Scientist: The target is a bacterial spore photoproduct lyase family protein: TRIRFSVNARAAAHYEGGTDPLDARLAALGQVARAGYPVGLTIAPILPVPGWEDAYPDLIRDAADALSGVPDLDLTAELITHRFTPGSKAVLRGWYPGSDLPLDEAERVEKRTKFGSVKHVFPKPLMQAMRAHLTDSMARILPAGRVLYWT

The starting minibinder is: NDDDEALLRTLTIKKERQPSPNIEEFVVFDLDGNIVARVLVTRPSETDIRVDFLFISPEGNTLPVTVESKSSEKHFREILRVFLLLLRIFPGLQ

Colleague: All structures and changes in binding here come from prediction, not measurement.

Scientist: The first mutant edits the binder with P64->L, V65->E and V82->A. Strand residues P64 and V65 rest on target R25 and F5, respectively, while helical V82 meets target I3 and Y37. What happens?

Colleague: Predicted binding is greatly reduced, and no reliable complex emerges. A charge against the aromatic F5 could be costly, though any of the edits may contribute.

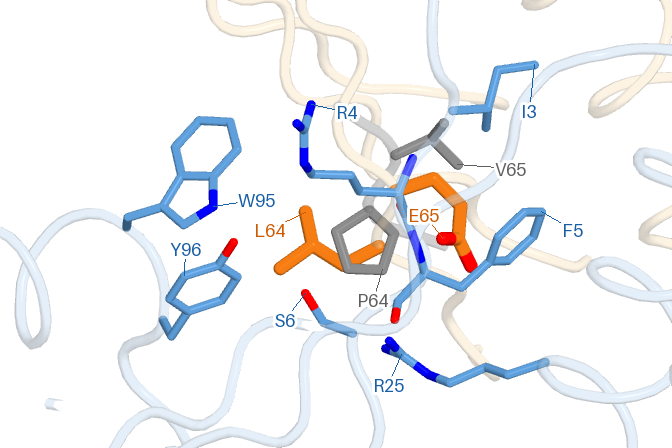
Binder edits V65->E and P64->L near target F5 and R25, with old side chains gray, new ones orange and target residues blue. Only one of the repeated predictions is pictured each time, with dashes for its possible hydrogen bonds; the text goes by what most predictions agree on, which may be fewer bonds.

Scientist: What about L85->W, F90->I and L93->I in the binder's second helix? L85 grazes target V32 and A35, F90 grazes target A24, and L93 covers target A24, A27 and A28.

Colleague: The predicted effect is strongly negative. W85 lies against target Q31, V32, A35 and Y37, but I93 loses its hold, as does binder L86 on target V32. The bulky tryptophan may displace its neighbors.

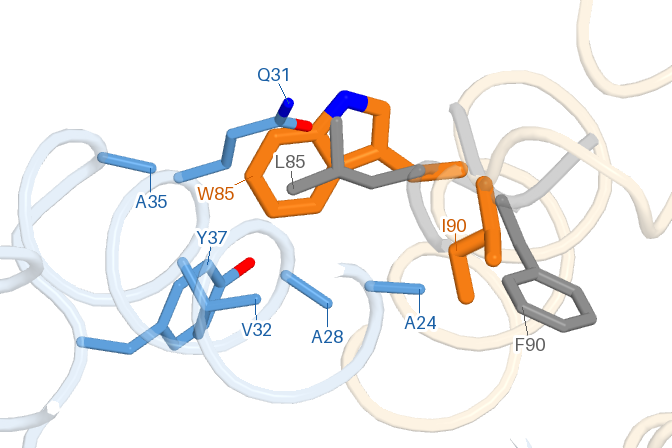
L85->W and F90->I beside target A28, V32 and Y37.

Scientist: Next are L63->A and R81->Q. The binder's L63 leans on target R25 and A28, and its R81 brushes target Y37.

Colleague: These are predicted to impair binding. Q81 hydrogen-bonds to target Y37, but A63 shifts to target D20, and binder P64 leaves R25. Alanine may be too small to keep the strand seated.

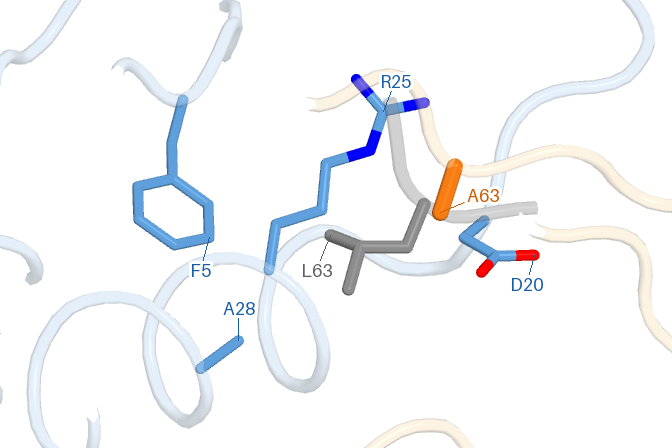
L63->A with target D20, R25 and A28.

Scientist: And E78->H with V82->F? Binder E78 hydrogen-bonds to target T1, and V82 sits against target I3 and Y37.

Colleague: Predicted binding is sharply reduced, with no dependable arrangement of the chains. Phenylalanine may overfill the space, and histidine may not replace glutamate's hydrogen bond.

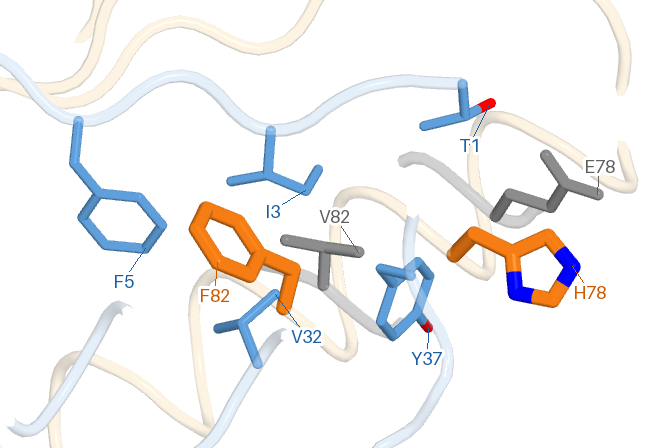
V82->F and E78->H near target T1, I3 and Y37.

Scientist: Suppose we combine E68->M and E78->A. Binder E68 pairs its backbone with target R2 and forms a salt bridge with target R4, while E78 bonds to T1.

Colleague: The predicted effect is negative. M68 keeps the backbone bond, but the salt bridge and the bond from position 78 disappear. Nonpolar side chains probably suit these polar partners poorly.

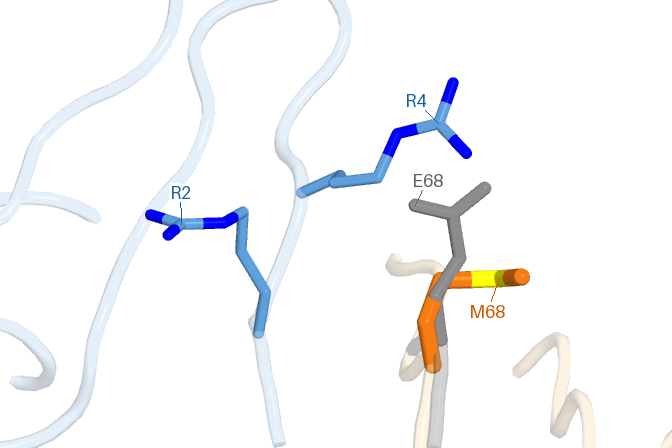
E68->M beside target R2 and R4.

Scientist: How about V67->Q, E68->Y and L93->W? Binder V67 contacts target I3, E68 engages target R2 and R4, and L93 covers the target's helical alanines.

Colleague: They are predicted to impair binding severely, and the binder's placement becomes uncertain. Losing the salt bridge while putting a polar group beside I3 is one possible cause.

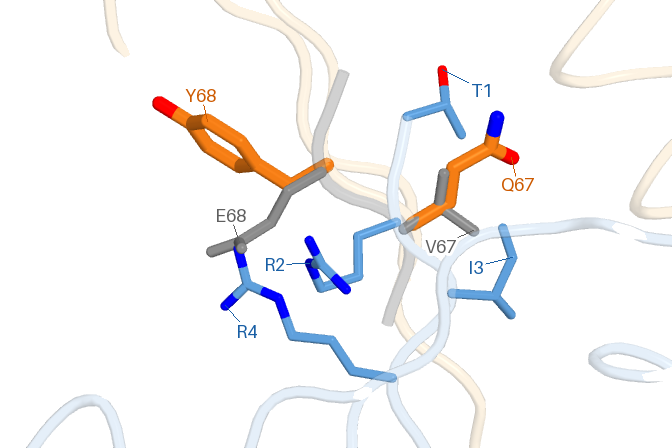
E68->Y and V67->Q along target R2, I3 and R4.

Scientist: Now take L54->K, L63->H and L93->K. Binder L54 has no consistent partner, L63 meets target R25 and A28, and L93 meets those alanines.

Colleague: Predicted binding is essentially unchanged. Neither lysine holds the target, and H63 only skims it. However, binder I89 gains target A28, and F90 gains target A24 and R25. That may compensate, suggesting that neither L63 nor L93 is indispensable.

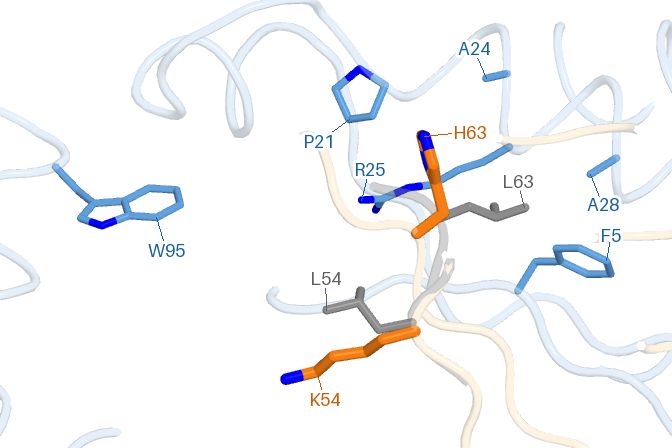
L63->H and L54->K with target P21, A24, R25 and W95.

Scientist: What do E68->L and L86->K do? Binder E68 has its links to target R2 and R4, and L86 nestles against target F5 and V32.

Colleague: The predicted effect is heavily negative, leaving no credible binding position. Leucine cannot form the salt bridge, and lysine would bring charge into a hydrophobic patch, so both are suspects.

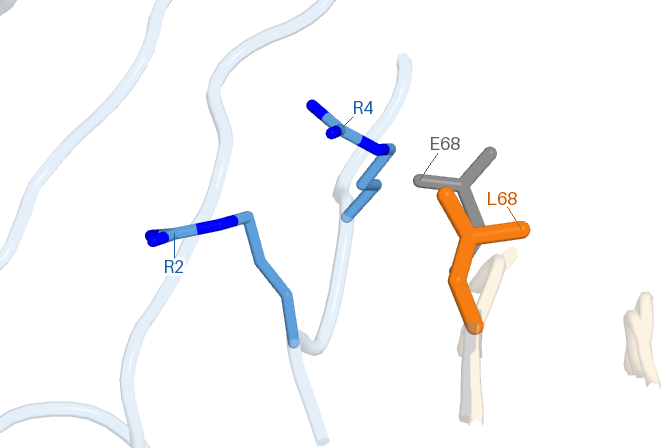
E68->L overlaid on the baseline's pose, beside target R2 and R4.

Scientist: Consider F29->Y and V65->A. Binder F29, on the second strand, makes no lasting target contact, while V65 touches target F5.

Colleague: Predicted binding is improved, so this mutant becomes the baseline. A65 still touches F5, Y29 stays clear of the target, and binder V67 loosens from target I3. The contacts don't explain the gain.

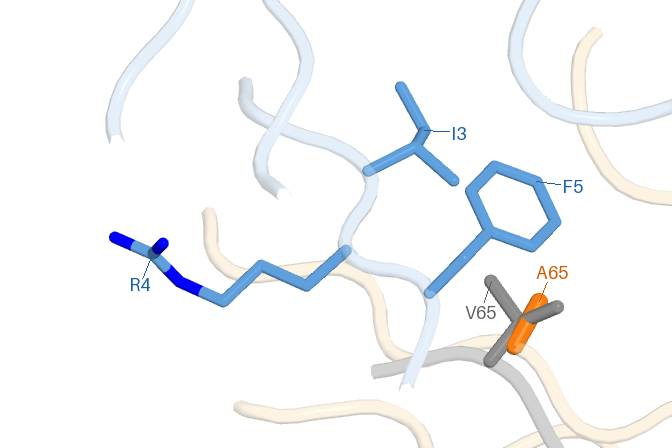
V65->A next to target I3, R4 and F5.

Scientist: From there, what about A65->L and V67->R? Binder A65 rests on target F5, and V67 only grazes target T1, R2 and I3.

Colleague: This pair is predicted to impair binding greatly, with no trustworthy complex. Leucine may crowd F5, and arginine adds bulk and positive charge beside an already positive target strand.

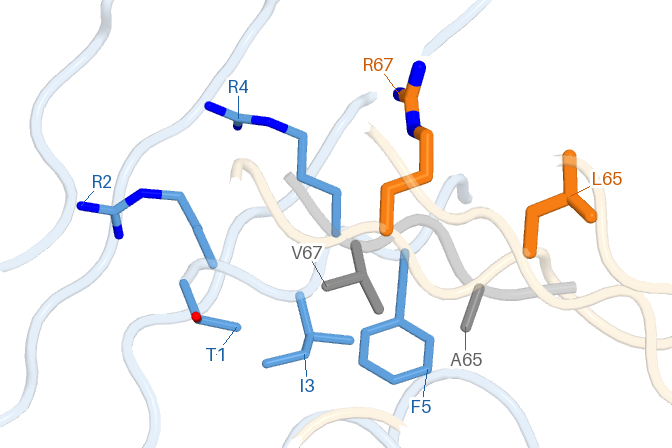
A65->L and V67->R overlaid on the baseline's pose, near target R2, I3 and F5.

Scientist: Then L63->F and E78->S? Binder L63 still lies on target R25 and A28, and E78 bonds to target T1.

Colleague: Predicted binding is much reduced. F63 moves to target P21 and A24, S78 has no steady partner, and binder L85 and L86 lose target V32. Serine is probably too short to reach T1, and the ring may shift the fit.

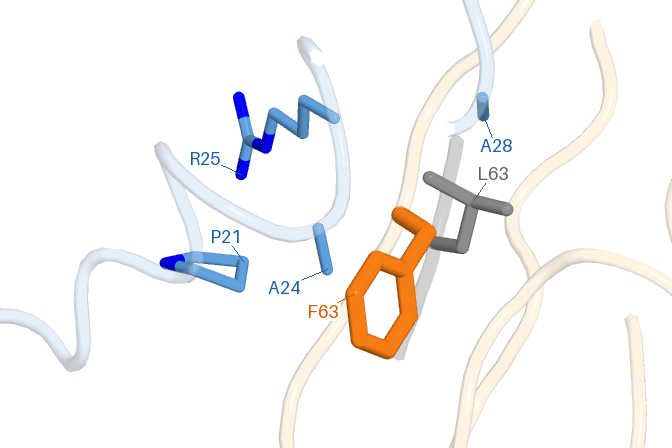
L63->F among target P21, A24, R25 and A28.

Scientist: What follows from A65->V, V82->I and F90->W? Binder A65 touches target F5, V82 touches target I3 and Y37, and F90 has no regular contact in this baseline.

Colleague: The predicted effect is strongly positive, making this the new baseline. V65 keeps F5, I82 keeps I3, and W90 settles onto target A24 and R25. Binder N61 gains target P21 and T62 hydrogen-bonds to R25, although E68's backbone bond to R2 and binder S69's bond to T1 are lost. The broad indole may anchor the helix, but no edit is isolated.

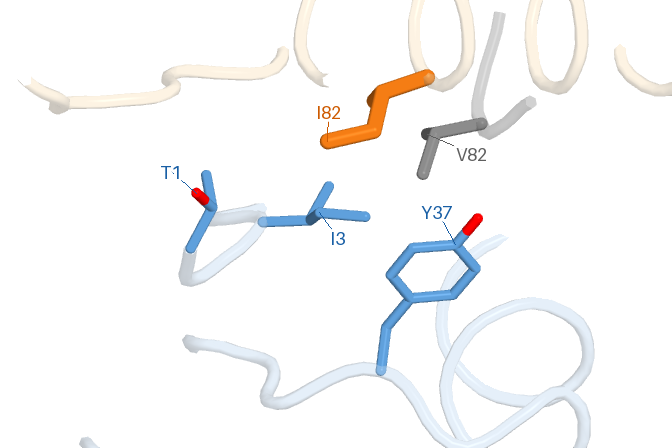
V82->I near target T1, I3 and Y37.

Scientist: How do V65->W, E68->Q and I89->F fare? Binder V65 meets target F5, E68 retains its salt bridge to target R4, and I89 contacts target Q31.

Colleague: Predicted binding is drastically reduced, and no convincing complex forms. The rings may not fit, and glutamine lacks the charge that complements R4.

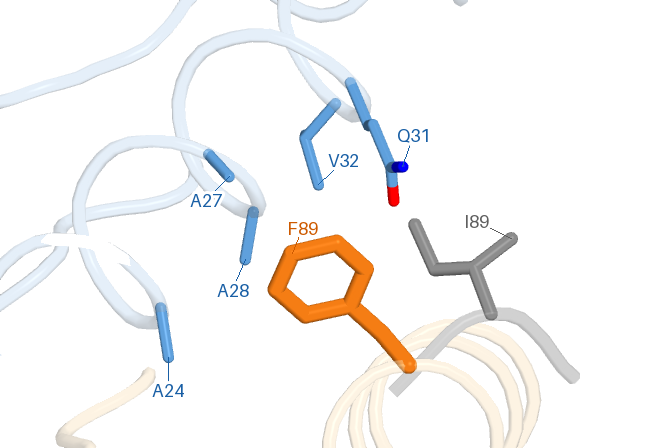
I89->F near target A28, Q31 and V32.

Scientist: And R50->K, L85->M and Q94->H? Binder R50 sits near the similarly charged target R4, L85 rests on target Y37, and Q94 brushes target A24.

Colleague: The predicted effect is roughly neutral, so the baseline stays. K50 skims R4, M85 reaches target V32 as well as Y37, and H94 still brushes A24. Similar chemistry at 50 and 85 probably preserves the fit.

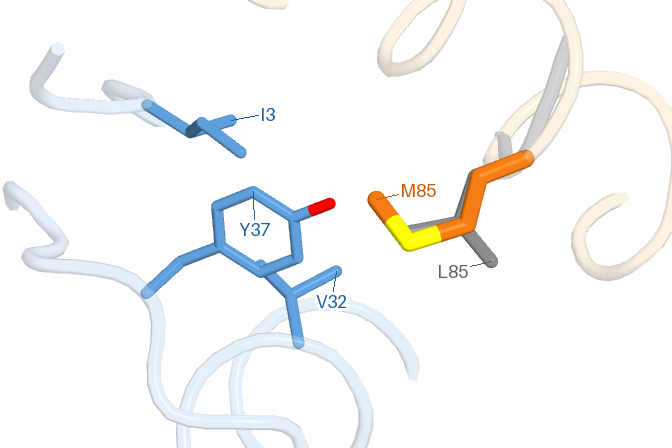
L85->M with target I3, V32 and Y37.

Scientist: What about H75->F, L93->D and Q94->Y? Binder H75 and Q94 lightly touch target T1 and A24, respectively, while L93 covers target A27 and A28.

Colleague: The mutant is predicted to impair binding. D93 loses the alanines, and the new rings only graze target T1 and Q31. Aspartate may suit this nonpolar surface poorly, but an earlier mutant tolerates lysine there, so lost contact alone is an incomplete explanation.

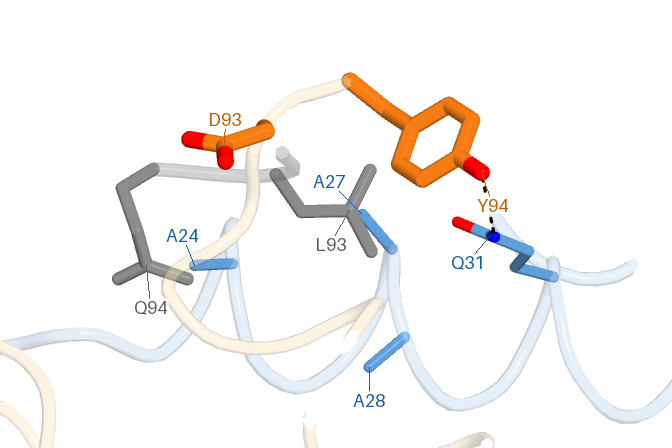
L93->D and Q94->Y near target A27, A28 and Q31.

Scientist: Which design is best overall?

Colleague: The one carrying F29->Y, V82->I and F90->W, with valine restored at 65. Its interface is confidently modelled, and predicted binding is greatly improved over the start: NDDDEALLRTLTIKKERQPSPNIEEFVVYDLDGNIVARVLVTRPSETDIRVDFLFISPEGNTLPVTVESKSSEKHFREILRIFLLLLRIWPGLQ

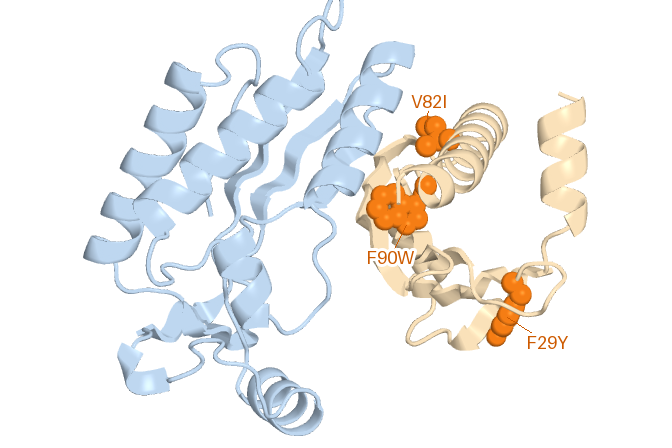
The final complex, target pale blue and binder pale orange, with side chains that differ from the start as orange spheres.

Scientist: So what does this target want from a binder?

Colleague: The predictions favor a strand lying alongside the target's own, with binder P64 and T66 making backbone bonds to target S6 and R4. They favor valine or alanine at binder 65 against target F5, glutamates at 68 and 78 for target R4 and T1, and T62 bonding to target R25.

On the binder's helix, they favor medium-sized hydrophobic residues: I82 on target I3, leucine or methionine at 85 on Y37, L86 on F5 and I89 on Q31. Tryptophan at 90 covers target A24 and R25, while binder 63 and 93 allow some variation.

They disfavor bulk at binder 65, 82, 85 and 89, charge at 65, 67 and 86, and losing either glutamate. Since every mutant combines edits, these preferences remain inferences.